Side-chain swaps in a minibinder for the FN0909 MPN domain

A tyrosine on a helix near the target's N-terminus is the landmark of this site, offering both an aromatic face and a hydroxyl group. The target is the MPN domain of UPF0758 protein FN0909 from Fusobacterium nucleatum subsp. nucleatum, and the binder is a helical minibinder of 94 residues.

Target sequence: KISNKDILLKYLRNKIGYEEIEKFYVIYLSSSNEVIEFEENSVGTLDRSSVYPREIYKKVINLNAKSIILAHNHPSDNITPSKSDIELTNEIAKGLKNFGALLIEHIIITKNSYFSFLEEGLI

Starting binder: GREEAIRELEEVKREGERGLGEAMAVLARVMELKAAGFDPPLMNRLEDNTIILLFQYFLLAEVSERAQELLREGKIRRAEKLIRKVVAIIRILQ

All structures and outcomes here are computed predictions, and none comes from an experiment. Every swap is in the binder, and each variant is built from and compared with the baseline, meaning the best design so far.

1. Q56→S + K85→L is predicted to weaken binding. It shortens a polar side chain on helix 2 and removes a positive charge from helix 3. Neither this variant nor the start can be placed reliably on the target, so contacts cannot explain the difference. The start remains the baseline.

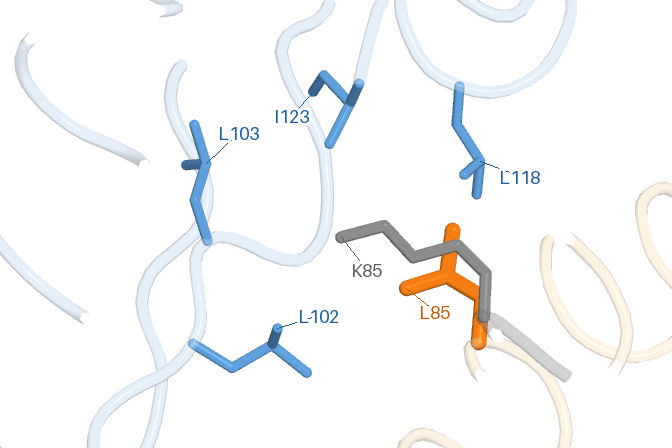
The K85→L swap, with the old side chain in gray, the new one in orange, and target L102, L103, L118 and I123 in blue. Here and below, any dashes link polar atoms that lie close in one sampled model; the description keeps to bonds found in a majority of the models.

2. I89→L, on helix 3, improves predicted binding. The binder now takes up a defined position, with L89 against L118 on a target helix. Moving the side-chain branch away from the backbone may suit that contact or the binder's own helix, though there is no dependable earlier structure to compare. L89 joins the baseline.

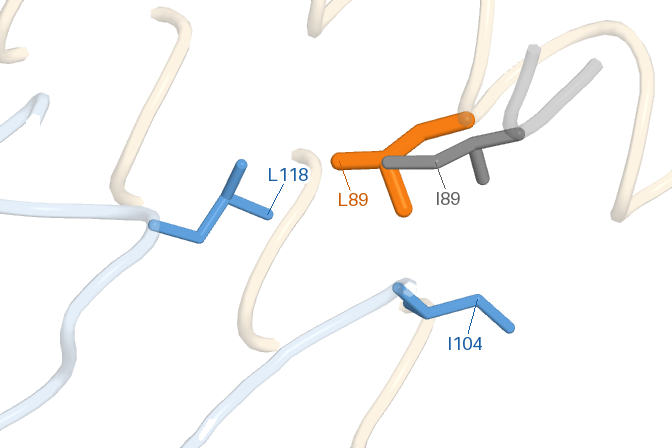
The I89→L swap beside target I104 and L118.

3. Q56→S alone is expected to hurt badly. In the baseline, Q56 hydrogen-bonds from helix 2 to N33 in a target loop, and with serine the binder's placement becomes uncertain again. Serine is probably too short to stand in for the glutamine amide. Q56 stays.

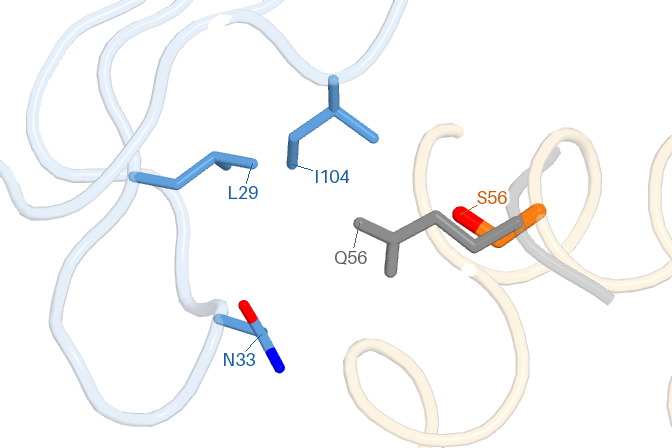
The Q56→S swap with target L29, N33 and I104.

4. A88→Q is predicted to strengthen binding greatly. Alanine at this helix 3 position makes no consistent contact, whereas glutamine reaches target loop residue L102. No hydrogen bond to the target appears, so the likely benefit is a longer side chain covering part of the leucine. Q88 is carried forward.

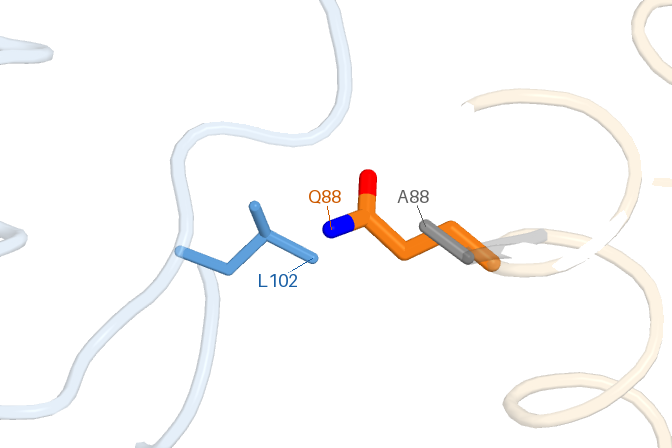
The A88→Q swap next to target L102.

5. With F58→L, predicted binding is sharply reduced. On helix 2, F58 lies against target N4, K5, L8 and Y114, while leucine reaches only N4 and K5. Elsewhere, binder D48 trades its contact with target V35 for a hydrogen bond to Y11, binder L27 leaves that tyrosine, and binder I92 meets target L102. The ring seems necessary to span L8 and Y114, and the baseline keeps it.

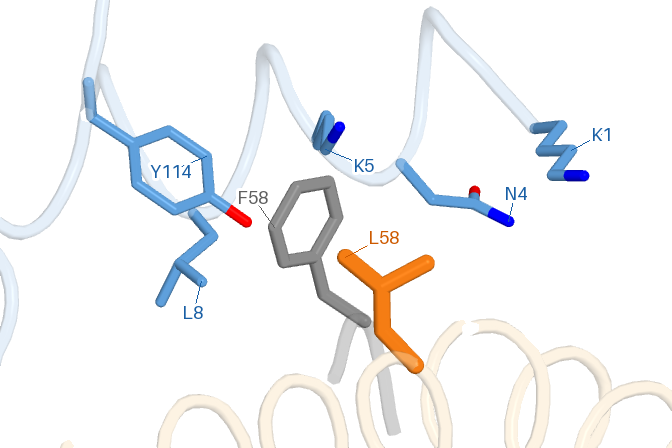
The F58→L swap among target N4, K5, L8 and Y114.

6. I52→Y is expected to weaken binding severely. I52, on helix 2, nestles among target strand residues I27, L29, F38 and I69 and loop residue V35. With tyrosine, no trustworthy arrangement of the complex emerges. This hydrophobic patch probably has neither room for the ring nor a partner for its hydroxyl, and the swap is dropped.

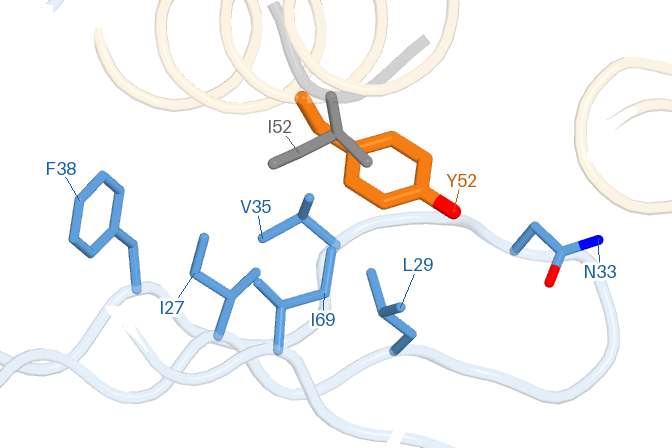
The I52→Y swap with target I27, L29, V35, F38 and I69.

7. L27→H, on helix 1, is expected to help. Both side chains rest against target Y11, but histidine offers a flat, polar ring that may suit tyrosine better. Binder M24 also gains contact with Y11, while binder F58 loses touch with target K5, so the benefit may be partly indirect. H27 enters the baseline.

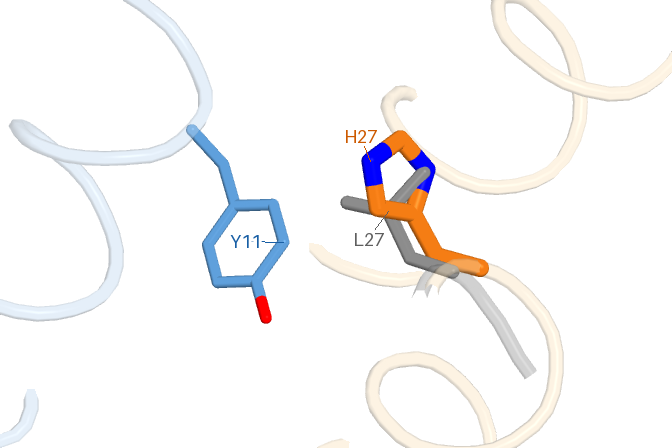
The L27→H swap beside target Y11.

8. L54→A + R78→F improves predicted binding. On helix 2, L54 contacts target Y11, whereas alanine only grazes target L8. On helix 3, R78 has no lasting contact, whereas phenylalanine lies against target E120 and G121. Helix 1 contacts shift too: binder L20 meets target K5 and L8, and binder M24 moves from Y11 to L8. Binder I51 and F58 lose target K15 and N4, respectively. This variant alone cannot divide the credit, and both swaps are kept.

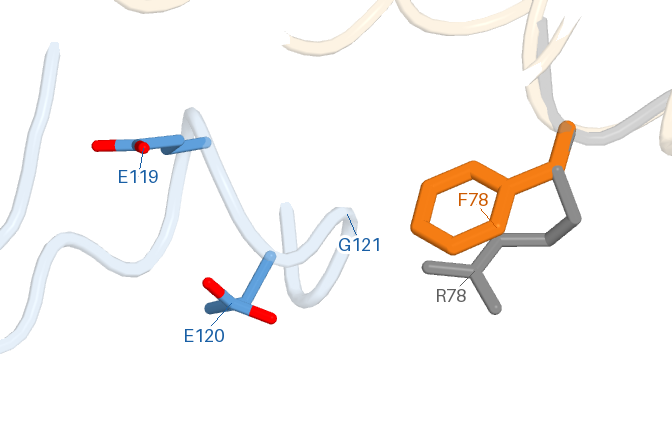
The R78→F swap with target E119, E120 and G121.

9. F55→D brings a large drop in predicted binding. From the middle of helix 2, F55 touches L8 and L12 on a target helix and I69, E105 and I107 on the strands. With aspartate, the binder has no reliable placement. The likely cause is lost hydrophobic burial, made worse by a negative charge near target E105. F55 stays.

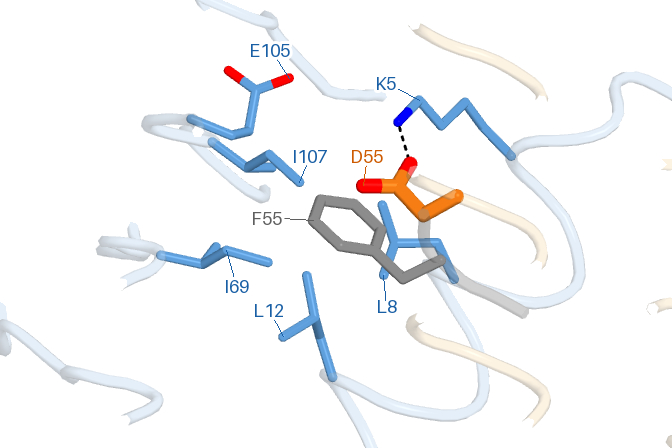
The F55→D swap among target L8, L12, I69, E105 and I107.

10. Q56→H + K85→T is predicted to weaken binding greatly. Histidine loses the hydrogen bond to target N33 and only brushes I69, E105 and L118. Threonine keeps lysine's contact with target L118 and adds a hydrogen bond to its backbone. Binder N49, I51 and F55 pick up target V35, L12 and Y114, respectively, but binder I52 loses target I27 and L29, and F55 loses target I69. Poorer seating on the strands may outweigh the gains, though neither swap can be blamed alone. Both are discarded.

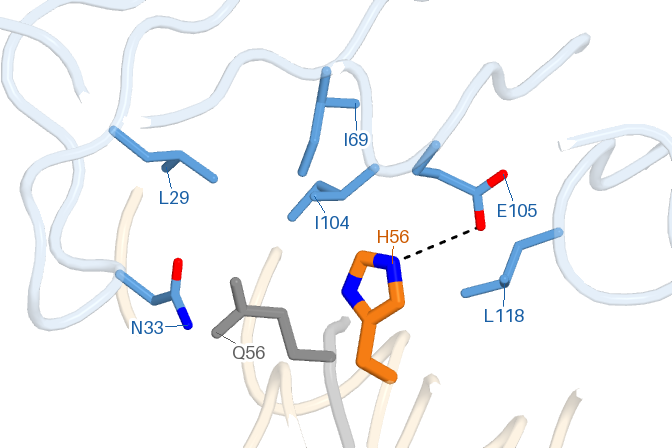
The Q56→H swap with target N33, I69, E105 and L118.

11. K85→F is expected to hurt a great deal. Lysine on helix 3 runs alongside target L118, and with phenylalanine the model no longer settles on a bound position. A rigid ring may not fit where a slim, flexible chain does, even beside a hydrophobic partner. The baseline retains K85.

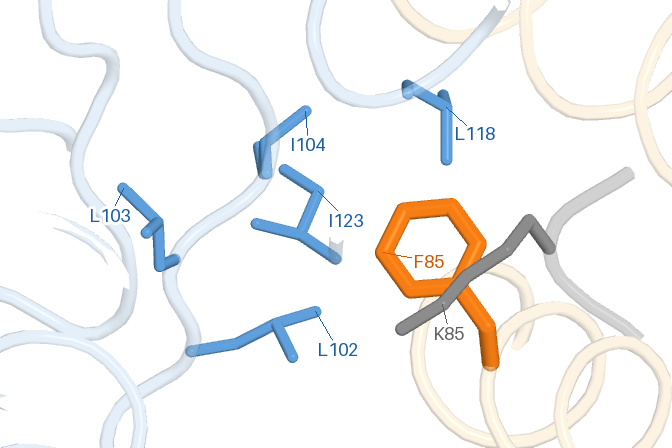
The K85→F swap near target L102, I104, L118 and I123.

12. F78→R leaves predicted binding essentially unchanged. Restoring arginine replaces the ring's contacts with target E120 and G121 by a glancing touch on E120. Those contacts evidently add little, which points to L54→A as the useful part of variant 8, perhaps because alanine lets helix 1 settle toward target L8. The baseline keeps F78.

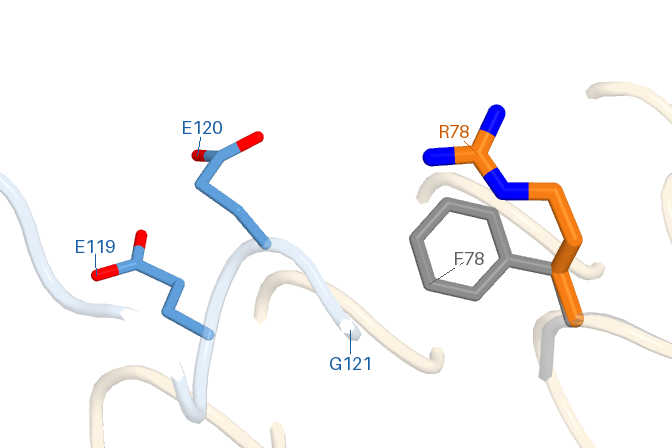
The F78→R swap beside target E119, E120 and G121.

13. With L53→Q, predicted binding is about the same. This helix 2 leucine only skims target N33, and glutamine has no persistent partner on the target. The position appears peripheral enough to accept either a polar or a nonpolar side chain. L53 remains.

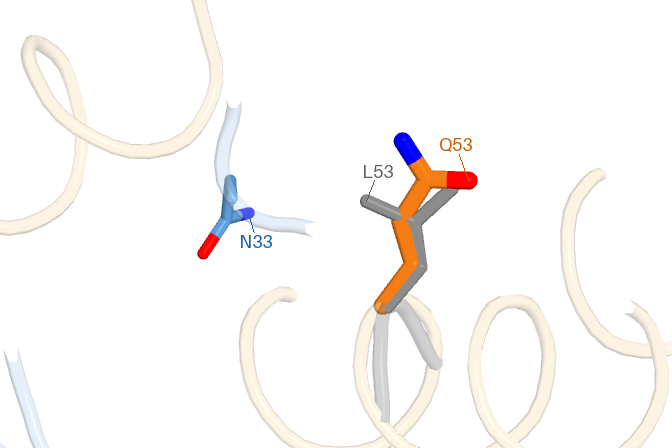
The L53→Q swap near target N33.

14. N49→Y reduces predicted binding. On helix 2, N49 touches target E34 and hydrogen-bonds to the backbone of V35. Tyrosine lies against N33 and E34 in the same loop but lacks that bond, while binder F55 loses target L8 and binder I92 loses target N33. The small amide probably anchors this loop better than a bulky ring, and N49 stays.

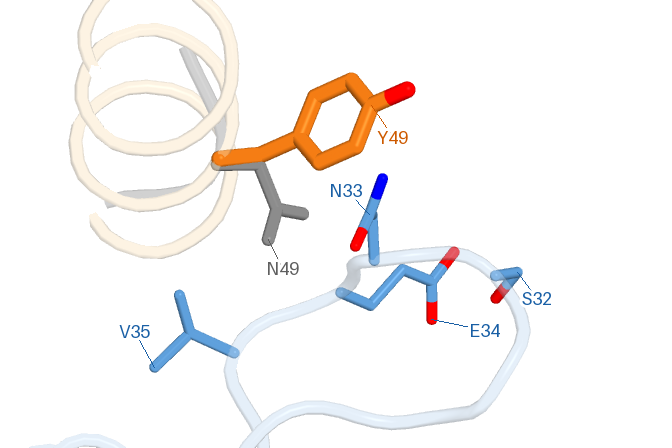
The N49→Y swap with target S32, N33, E34 and V35.

15. F58→Y is expected to hurt binding. Tyrosine preserves the ring's contacts with target K5, L8 and Y114 and adds a hydrogen bond to Y114, but binder E62 loses its own bond to that residue. E62 also replaces binder R66 against target E119, and binder M24 gains target N4. The hydroxyl may simply displace an existing bond while bringing two acidic side chains together. F58 is retained.

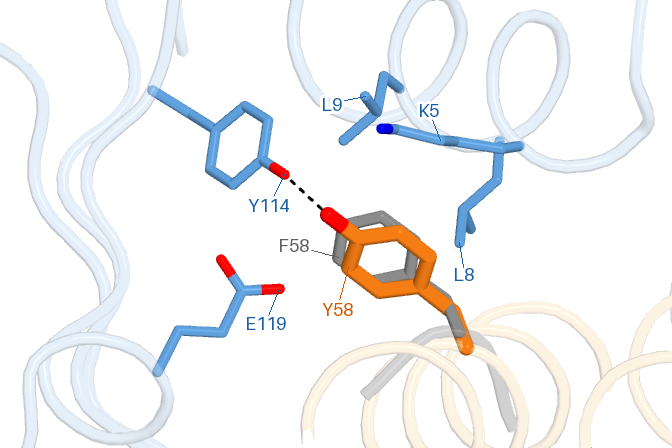
The F58→Y swap among target K5, L8, Y114 and E119.

16. L89→I makes no appreciable difference to predicted binding. Leucine sits against target L118, while isoleucine makes only marginal contact. The advantage seen in variant 2 thus seems to depend on context, possibly because later swaps such as A88→Q now help hold the binder in place. L89 stays.

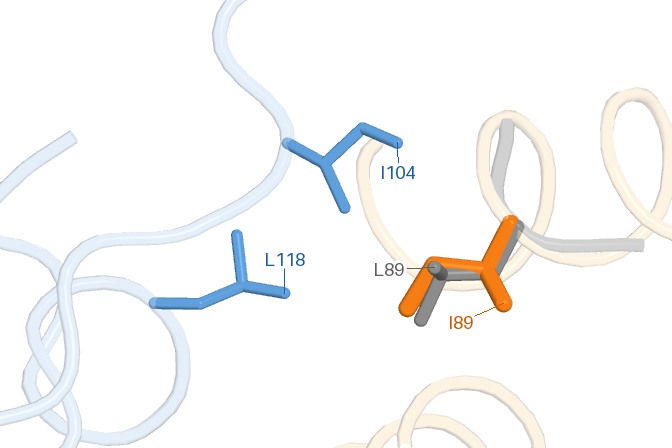
The L89→I swap beside target I104 and L118.

The best design overall is variant 8, which carries L27→H + L54→A + R78→F + A88→Q + I89→L. Its predicted binding is greatly improved over the start, and its interface is modelled with confidence.

Final binder: GREEAIRELEEVKREGERGLGEAMAVHARVMELKAAGFDPPLMNRLEDNTIILAFQYFLLAEVSERAQELLREGKIRFAEKLIRKVVQLIRILQ

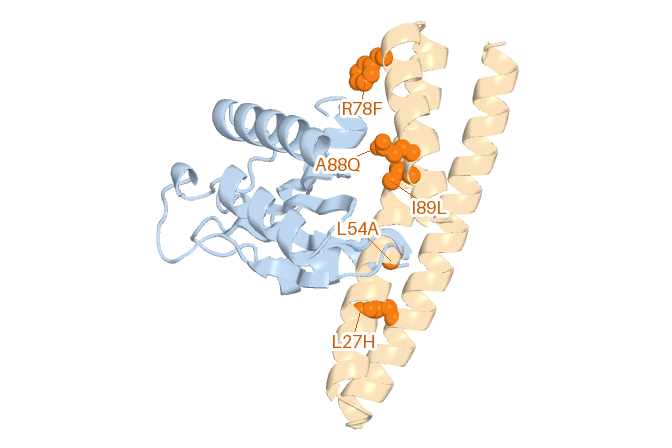
The whole final complex, with the target in pale blue, the binder in pale orange, and side chains that differ from the start as orange spheres.

For this target, the predictions favor a hydrophobic center on binder helix 2: a compact aliphatic I52 against the target's strands, F55 between its helix and strands, and F58 spanning target L8 and Y114. Beside that center they favor amides, with binder N49 bonding to the backbone of target V35 and binder Q56 to target N33.

On the flanks, they favor histidine at binder position 27 against target Y11, glutamine at 88 reaching target L102, a flexible lysine at 85 along target L118, and probably a small residue at 54. Positions 53 and 78 tolerate the alternatives tried, and leucine at 89 helps in the starting design but matters little in the final one. The swaps to avoid are those that add bulk at 49, 52 or 85, put an acid at 55, replace the amide at 56, or remove or hydroxylate the ring at 58.